# Side-chain replacements in a nanobody against a calponin-homology domain

The surface this nanobody covers belongs to the calponin-homology (CH) domain of a protein from Euteleostomi, the bony vertebrates. It is largely helical, with adjoining loops, and mixes hydrophobic side chains with polar and charged ones. All structures and binding outcomes here come from computation, not measurement.

Target sequence: MRLTDKTISTSLPVVDLIDAIQPGSINYDLVKTGSLSDEDKHENAKYAVSMARRIGARVYALPDDLVEVKPKMVMTVFACLMGRGMKV

Starting nanobody: QVQLAETGGGLVQPGGARTLSCAASESISFILLMGWYRQAPGKPRELVAEILRRVGTNYGDSLKGRFTISRDNAANTVNLQMNNLAPEDTALYYCNALALYNGGLNEYWGQGTQVTVSS

Here is the predicted structure of the unmutated complex.
């Protein structure tokens, strides 16, 4: 796996990508880091999906799709964000 | 495209320390994830450490506590501080990056730098 399932399940890659696309959009005080419980991962995933939608990405994935690292749903989240973030 | 250059490998005595560095050819602001993997002889490649652009680090299960990854966005560099090295840390260490480039999310690998802990 090029991006580890362990890291994807934390939703931190999605959160950081959102902030890279739109700097300042993420409130990192709300983001759980370090050794994450399953509840922490779910909270991060809820925040990540919510903020992706807020910056205009048409994300249909559910938070559990990120936590469980469902391959197609994870791919759609990154694809939606990359489509929103590409400069022309 | 992203090109990765590792430095800092070499021969180290047990208990010693070493810093590995990886310089990326593109701005770190486009590089979402950087990190280090290692491969010892006869073993599969394993995650050592990875770090996100803004916040978030992840360490291999057996390595937490002795190794610290850091990222210098101004220098376009990621560093791995390795402390209290032991013979089992002997491996080829690879830099890895996940970057948003040319309409896609792509993974890049360096050529590796050898760390040898004498026993």
């Amino acid at each position: 796996m090029r991006l580890t399932d362990k890291t994807i399940s934390t939703s931190l890659p999605v959160v950081d990508l959102i902030d890279a696309i739109q700097p300042g959009s993420i409130n990192y005080d709300l983001v759980k880091t370090g050794s994450l419980s399953d509840e922490d991962k779910h909270e991060n995933a809820k925040y990540a999906v919510s903020m992706a939608r807020r910056i205009g990405a048409r994300v249909y994935a559910l938070p559990d799709d990120l936590v469980e690292v469902k391959p197609k749903m994870v791919m759609t989240v990154f694809a939606c964000l990359m489509g929103r973030g590409m400069k022309v | 495209q992203v090109q990765l250059a590792e430095t800092g490998g070499g021969l180290v005595q047990p208990g010693g320390a070493r810093t590995l560095s990886c310089a990326a050819s593109e701005s770190i602001s486009f590089i979402l994830l950087m990190g280090w993997y290692r491969q010892a002889p006869g073993k599969p490649r394993e995650l050592v450490a990875e770090i996100l652009r803004r916040v978030g680090t992840n360490y291999g299960d057996s390595l937490k506590g002795r190794f610290t990854i850091s990222r210098d966005n101004a220098a376009n560099t990621v560093n791995l501080q390795m402390n209290n090295l032991a013979p089992e840390d002997t491996a080829l260490y690879y830099c890895n990056a996940l970057a948003l480039y040319n309409g896609g999310l792509n993974e890049y690998w360096g050529q590796g730098t050898q760390v040898t802990v004498s026993s």

Numbering runs sequentially along each chain, not by an antibody scheme. Replacements are always in the binder, and each mutant is compared with the template, the best design so far.

## p.Ile28Asn/p.Leu98Ile/p.Leu100Trp

This mutant's predicted affinity increases, and it becomes the template. In CDR3, Leu100 meets only the target's Met82, whereas the broad Trp100 ring also covers Met75, Phe78 and Ala79. Ile98 gives up the target's Leu3, and CDR1 position 28 has no steady contact either way. The binder also shifts, bringing its Phe30 against the target's Leu17 and Met82, so no single replacement can take the credit.

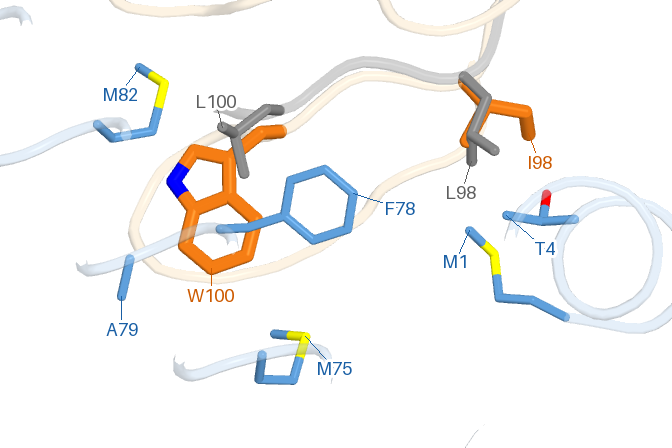
p.Leu98Ile/p.Leu100Trp near the target's Thr4, Met75, Phe78 and Met82, with the old binder laid onto the new pose (old side chains gray, new ones orange, target residues blue). These views use one predicted model apiece and draw its polar contacts as dashes; a bond that most other predictions lack is treated as absent in the text.

## p.Ile98Val

For predicted binding, p.Ile98Val is inconsequential, and the template stays. Ile98 only grazes the target's Met1 and Thr4, and Val98 only grazes Arg2, so there is probably little to lose.

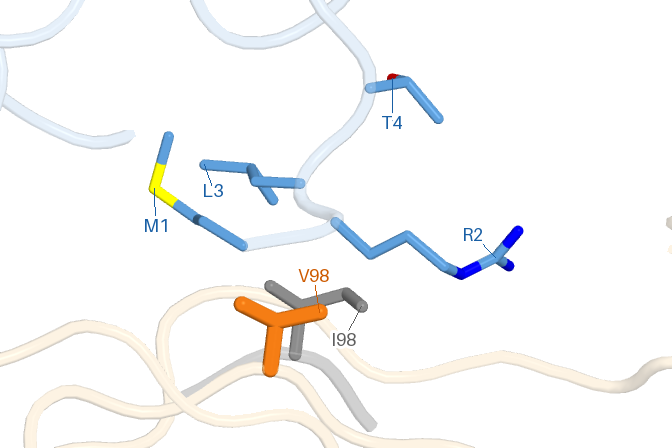
p.Ile98Val near the target's Met1, Arg2, Leu3 and Thr4.

## p.Val55Ser

This mutant's modelled affinity is higher, making it the template. In CDR2, Val55 rests against the target's Tyr28 and Thr33. Ser55 instead meets Leu12 and hydrogen-bonds to Asp16 through both backbone and side chain, while the binder's Arg54 regains a backbone bond to that aspartate. A small hydroxyl group seems well suited to this acidic spot.

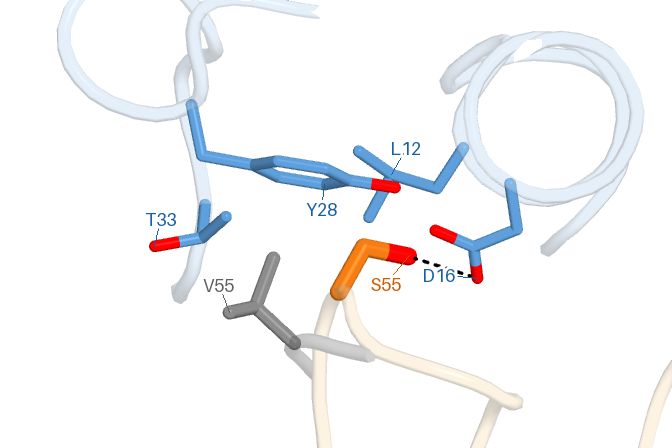
p.Val55Ser with the target's Leu12, Asp16, Tyr28 and Thr33.

## p.Phe30Leu/p.Leu32Thr

In this mutant, the predicted hold on the target is much weaker. Phe30 lies against the target's Leu17, Ala20 and Met82, and Leu32 against Phe78. Both smaller CDR1 replacements make only glancing contact, probably leaving this hydrophobic surface poorly covered.

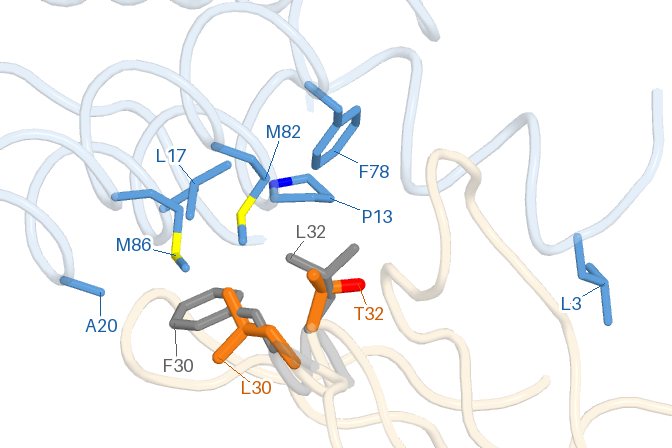
p.Phe30Leu/p.Leu32Thr with the target's Leu17, Ala20, Phe78 and Met82.

## p.Phe30Leu

In silico, affinity declines with p.Phe30Leu alone. Leu30 reaches the target's Met82 and Met86 but lets go of Leu17 and Ala20. The decline is milder than with the pair, suggesting that p.Leu32Thr carries its own cost.

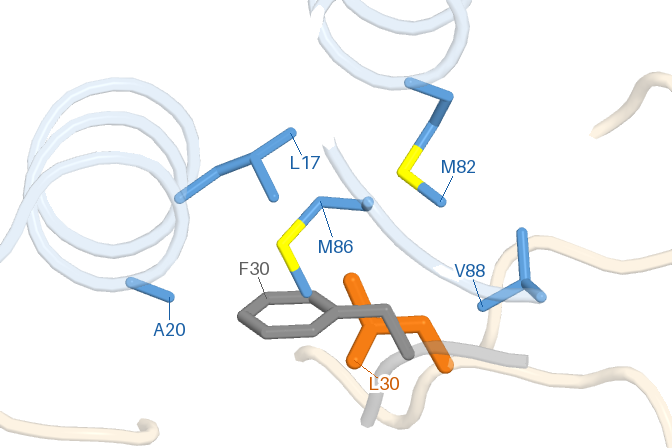
p.Phe30Leu with the target's Leu17, Ala20, Met82 and Met86.

## p.Phe30Met/p.Gly103Val

Relative to the template, this pair weakens the predicted interaction. Of Phe30's target partners, Met30 keeps only Met82; a flexible chain may substitute poorly for a flat ring. In CDR3, Val103 loses glycine's faint contact with the target's Met75.

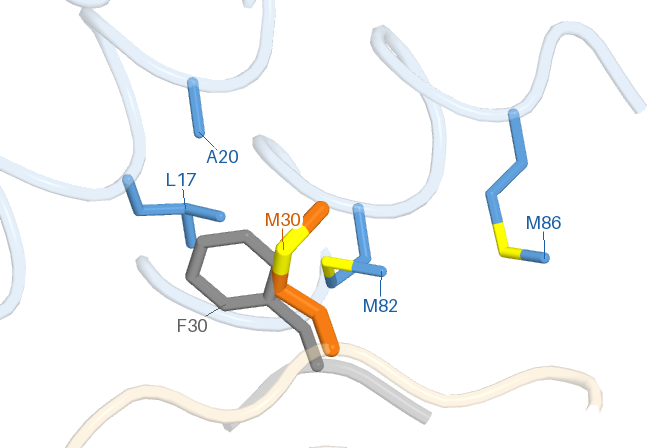
p.Phe30Met with the target's Leu17, Ala20 and Met82.

## p.Arg54Leu/p.Glu107Trp

This mutant's computed affinity decreases. Two salt bridges disappear, from CDR2's Arg54 to the target's Asp19 and from CDR3's Glu107 to the target's Arg2. Leu54 keeps the backbone bond to Asp16, but Trp107 merely brushes the target's Thr4. Lost charge pairing is a plausible cause, though the two costs cannot be separated.

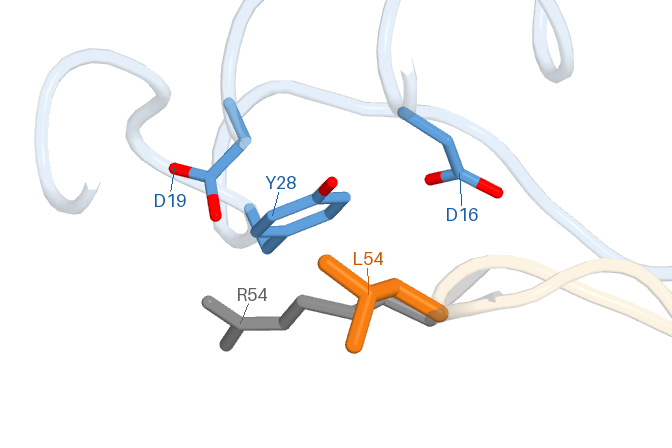
p.Arg54Leu with the target's Asp16, Asp19 and Tyr28.

## p.Leu52Gly/p.Arg54Asn/p.Trp100Leu

For predicted binding, this combination is very harmful. In CDR2, Gly52 has no side chain to cover the target's Leu12, and Asn54 trades the Asp19 salt bridge for a hydrogen bond to the target's Tyr28. Leu100 loses the target's Met75 and Ala79, and the pose shifts. Any of these could contribute.

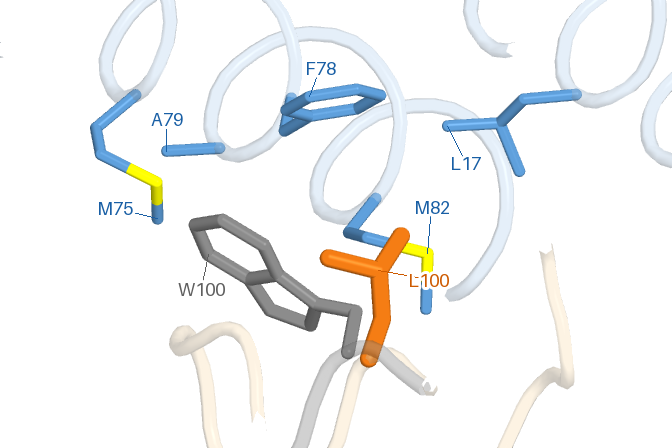
p.Trp100Leu with the target's Met75, Phe78, Ala79 and Met82.

## p.Leu52Tyr/p.Arg54Lys

Affinity appears higher in the model, and this mutant becomes the template. Leu52 touches only the target's Leu12, while the Tyr52 ring spans Thr7, Leu12 and Pro13. Lys54 preserves arginine's charge and its contacts with the target's Asp16, Asp19 and Tyr28. The binder's Leu32, Leu33 and Ile98 gain contacts too. Broader packing may explain the gain, but neither replacement is tested alone.

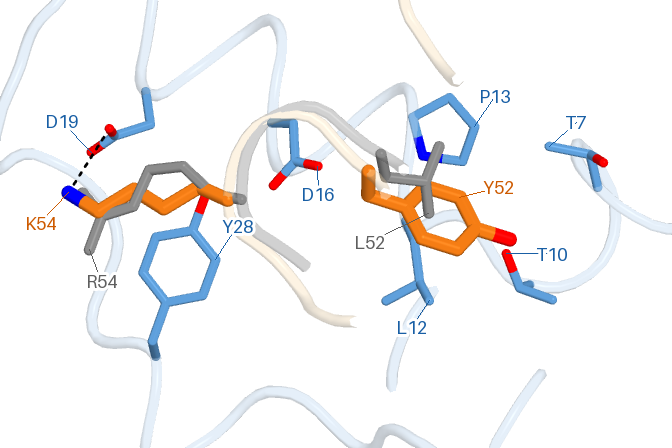
p.Leu52Tyr/p.Arg54Lys with the target's Thr7, Leu12, Pro13, Asp16 and Asp19.

## p.Tyr52Trp

With p.Tyr52Trp, the binder's predicted hold is much weaker. Trp52 meets the same target residues as tyrosine, Thr7, Leu12 and Pro13, so the contacts do not explain the loss. The bulkier ring may simply fit less well.

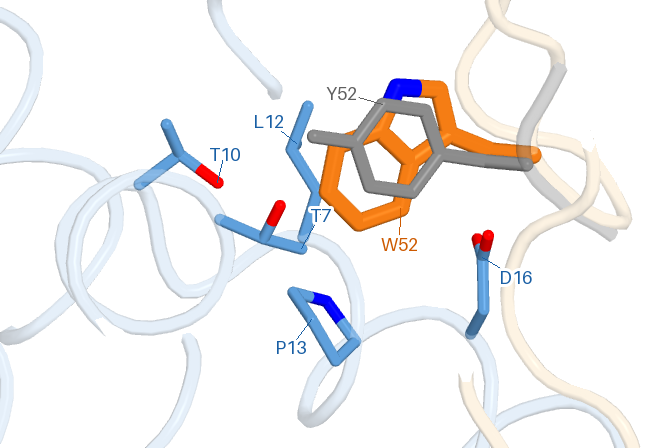
p.Tyr52Trp with the target's Thr7, Leu12 and Pro13.

## p.Ser55Tyr/p.Gly103Leu/p.Gly104His

In silico, this mutant's affinity falls far below the template's. Tyr55 reaches the target's Tyr28 and Thr33 but forfeits serine's hydrogen bonds to Asp16. In CDR3, Leu103 gains the target's Met75, Phe78 and Ala79, while His104 only skims Met75. The added packing apparently cannot offset the lost bonds and several lost CDR1 contacts.

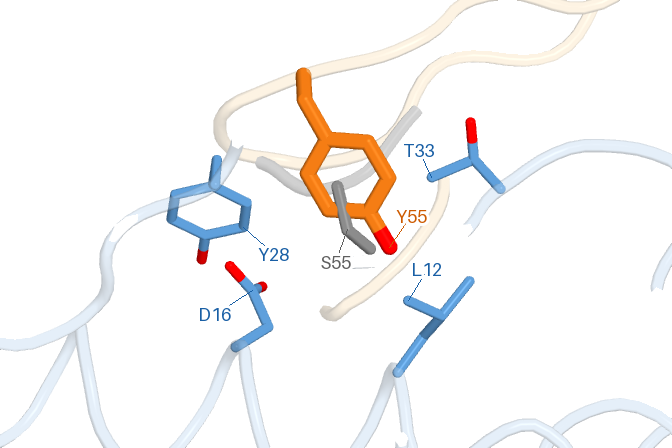
p.Ser55Tyr with the target's Leu12, Asp16, Tyr28 and Thr33.

## p.Phe30Leu/p.Trp100Ile

This pair makes the modelled interaction much weaker. In this template, Phe30 covers the target's Leu17, Ala20, Met82 and Met86; Leu30 retains only Ala20. Ile100 keeps Met82 and gains Leu17 but leaves Met75, Phe78 and Ala79. Shrinking both side chains probably uncovers too much of one hydrophobic patch.

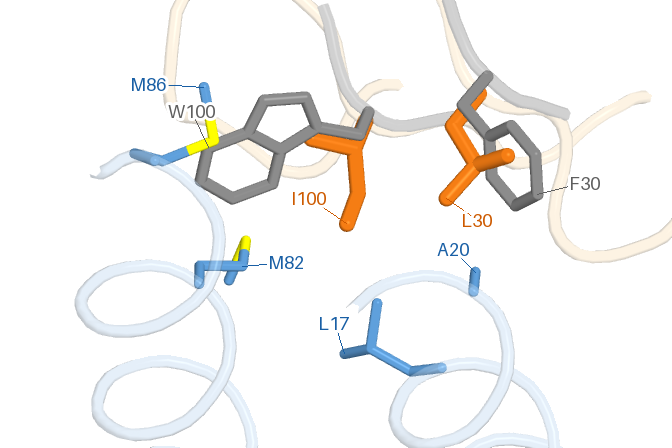
p.Phe30Leu/p.Trp100Ile near the target's Leu17, Ala20, Met82 and Met86, with the old binder laid onto the new pose.

## p.Asn58Leu/p.Gly104Ser

This mutant's predicted affinity decreases. In CDR2, Leu58 settles against the target's loop residues Gly34 and Ser35, where asparagine hardly makes contact. Ser104 has no steady partner, and the binder's Trp100 loses the target's Met75. Replacing the flexible glycine may disturb CDR3, though either replacement could be responsible.

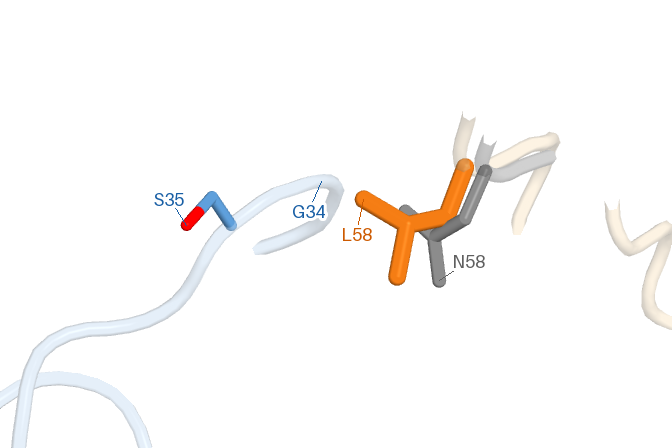
p.Asn58Leu with the target's Gly34 and Ser35.

## p.Phe30Ile/p.Arg53Tyr

For computed binding, this pair is very harmful. Ile30 keeps just a faint touch on the target's Leu17. In CDR2, Tyr53 preserves arginine's contacts with the target's Asp16 and adds Ala20, but removes a positive charge from an acidic neighbourhood. The packing lost at position 30 is the more visible suspect.

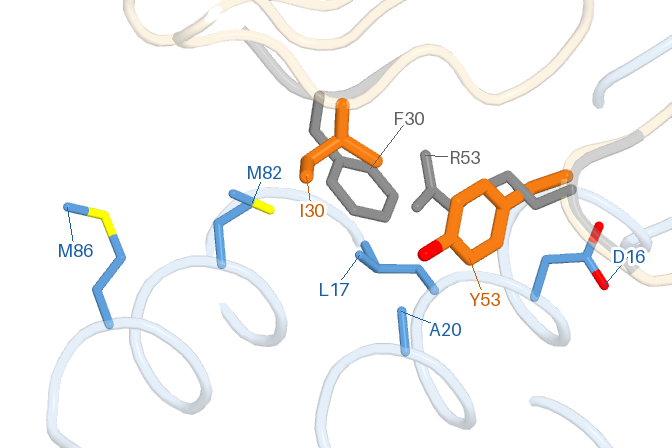
p.Phe30Ile/p.Arg53Tyr with the target's Asp16, Leu17, Ala20 and Met82.

## p.Tyr52Trp/p.Ser55His/p.Leu105Phe

This mutant's affinity appears much lower in the model. Trp52 loses the target's Leu12, and His55 keeps a side-chain bond to Asp16 but not the backbone one. In CDR3, Phe105 adds the target's Leu3 to leucine's partners, Ile8 and Phe78, and the pose shifts. Since p.Tyr52Trp alone brings a large predicted loss, the other two are hard to judge.

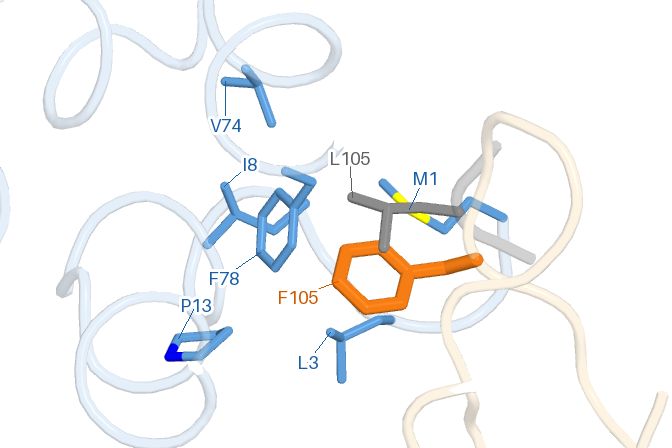
p.Leu105Phe with the target's Leu3, Ile8 and Phe78.

## p.Phe30Tyr/p.Trp100Leu

In this mutant, the predicted hold is weaker. Tyr30 keeps only the target's Leu17, and Leu100 only Phe78 and Met82. Tyrosine preserves the ring, but its hydroxyl may be unwelcome on this nonpolar surface.

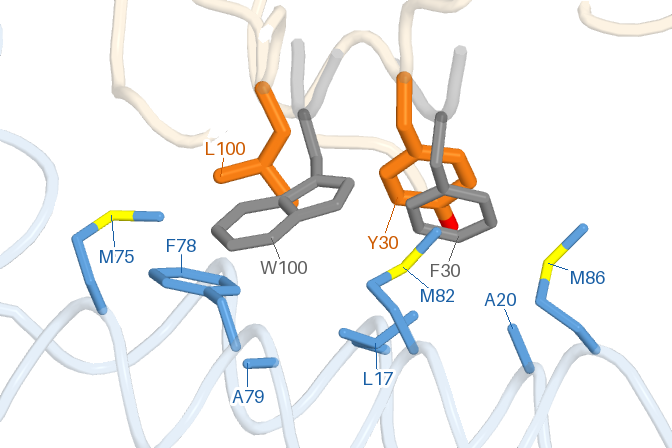
p.Phe30Tyr/p.Trp100Leu with the target's Leu17, Ala20, Phe78 and Met82.

## p.Phe30Ile/p.Trp100Leu

In silico, affinity declines steeply with this pair. Ile30 loses the target's Ala20 and Met86, Leu100 exchanges Met75 and Ala79 for Leu17, and the binder's Leu32 leaves the target's Phe78. Leu100 is shared with the previous mutant, so branched isoleucine seems a poorer substitute than tyrosine at position 30.

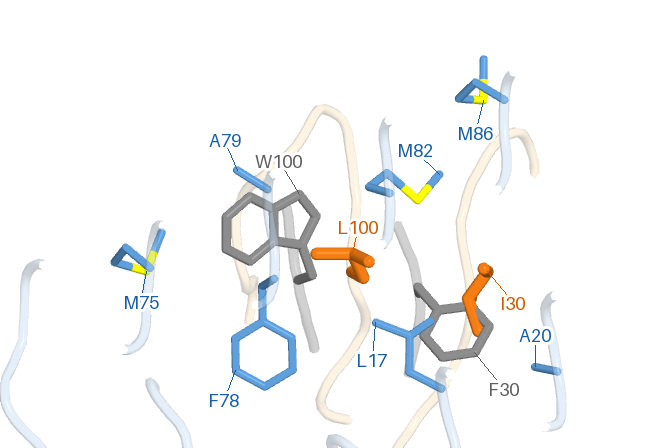
p.Phe30Ile/p.Trp100Leu with the target's Leu17, Ala20, Phe78 and Met82.

## p.Phe30Leu on the Tyr52 template

Relative to this template, p.Phe30Leu weakens the predicted interaction. Leu30 holds the target's Leu17 and Met82 but not Ala20 or Met86, again suggesting that leucine cannot match the ring's reach.

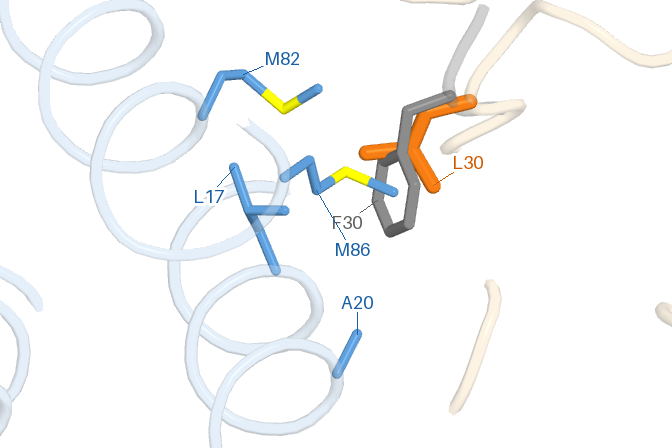
p.Phe30Leu with the target's Leu17, Ala20, Met82 and Met86.

## p.Ile98Leu/p.Trp100Ile

This mutant's predicted affinity increases, and it becomes the template. Leu98 keeps the target's Thr4 but releases Thr7, while Ile100 trades Met75 and Ala79 for Leu17, retaining Phe78 and Met82. The binder's Leu32, Leu33 and framework Arg45 gain the target's Leu17, Pro13 and Leu3, respectively, although other contacts lapse. The contacts give no simple explanation, but the contrast with p.Phe30Leu/p.Trp100Ile suggests that Ile100's value depends on its neighbours.

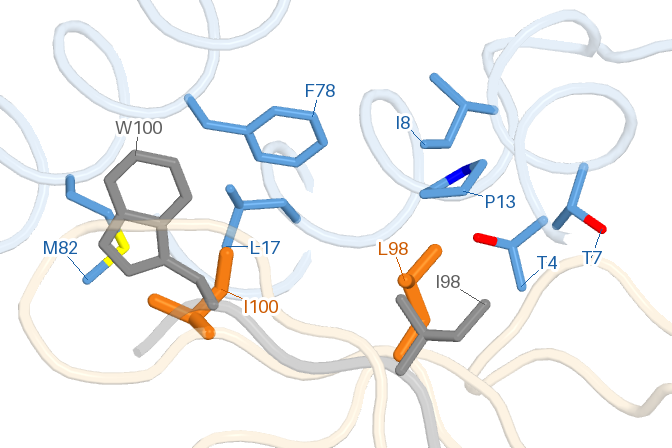
p.Ile98Leu/p.Trp100Ile with the target's Thr4, Thr7, Leu17, Phe78 and Met82.

## The resulting design

That last mutant is the best overall, with a confidently modelled interface and predicted binding far better than the starting nanobody's. It carries p.Ile28Asn/p.Leu52Tyr/p.Arg54Lys/p.Val55Ser/p.Leu100Ile, with position 98 back to leucine.

Final nanobody: QVQLAETGGGLVQPGGARTLSCAASESNSFILLMGWYRQAPGKPRELVAEIYRKSGTNYGDSLKGRFTISRDNAANTVNLQMNNLAPEDTALYYCNALAIYNGGLNEYWGQGTQVTVSS

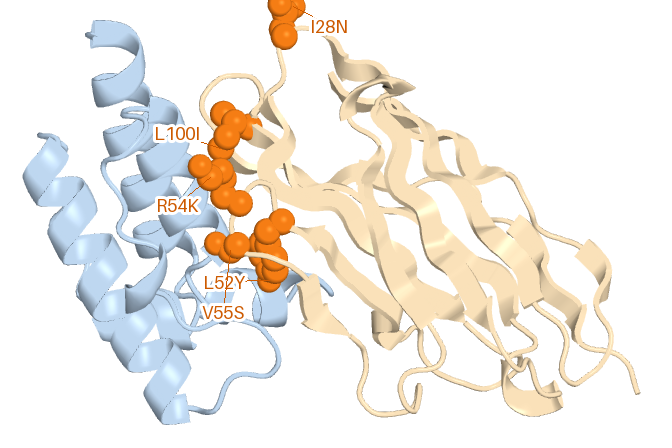
The whole final complex, with the target pale blue, the binder pale orange and side chains that differ from the start as orange spheres.

## What this target wants from a binder

The predictions favor hydrophobic cover for the target's Leu17, Ala20, Phe78 and Met82, supplied by the binder's Phe30, Leu32, Leu105 and position 100. Every mutant that replaces Phe30 fares worse, whereas position 100 can hold tryptophan or, alongside Phe30 and Leu98, isoleucine.

At the acidic patch, they favor a small hydrogen-bonding serine at binder position 55 for the target's Asp16, and probably lysine or arginine at 54 for Asp19. Tyrosine at binder position 52 suits the target's Thr7, Leu12 and Pro13.

They argue against tryptophan at 52, threonine at 32 and shrinking 30 and 100 together. Bulky residues at 55, a neutral residue at 54 and replacements of Gly103 or Gly104 also look unfavorable, though each appears only in combination with other changes.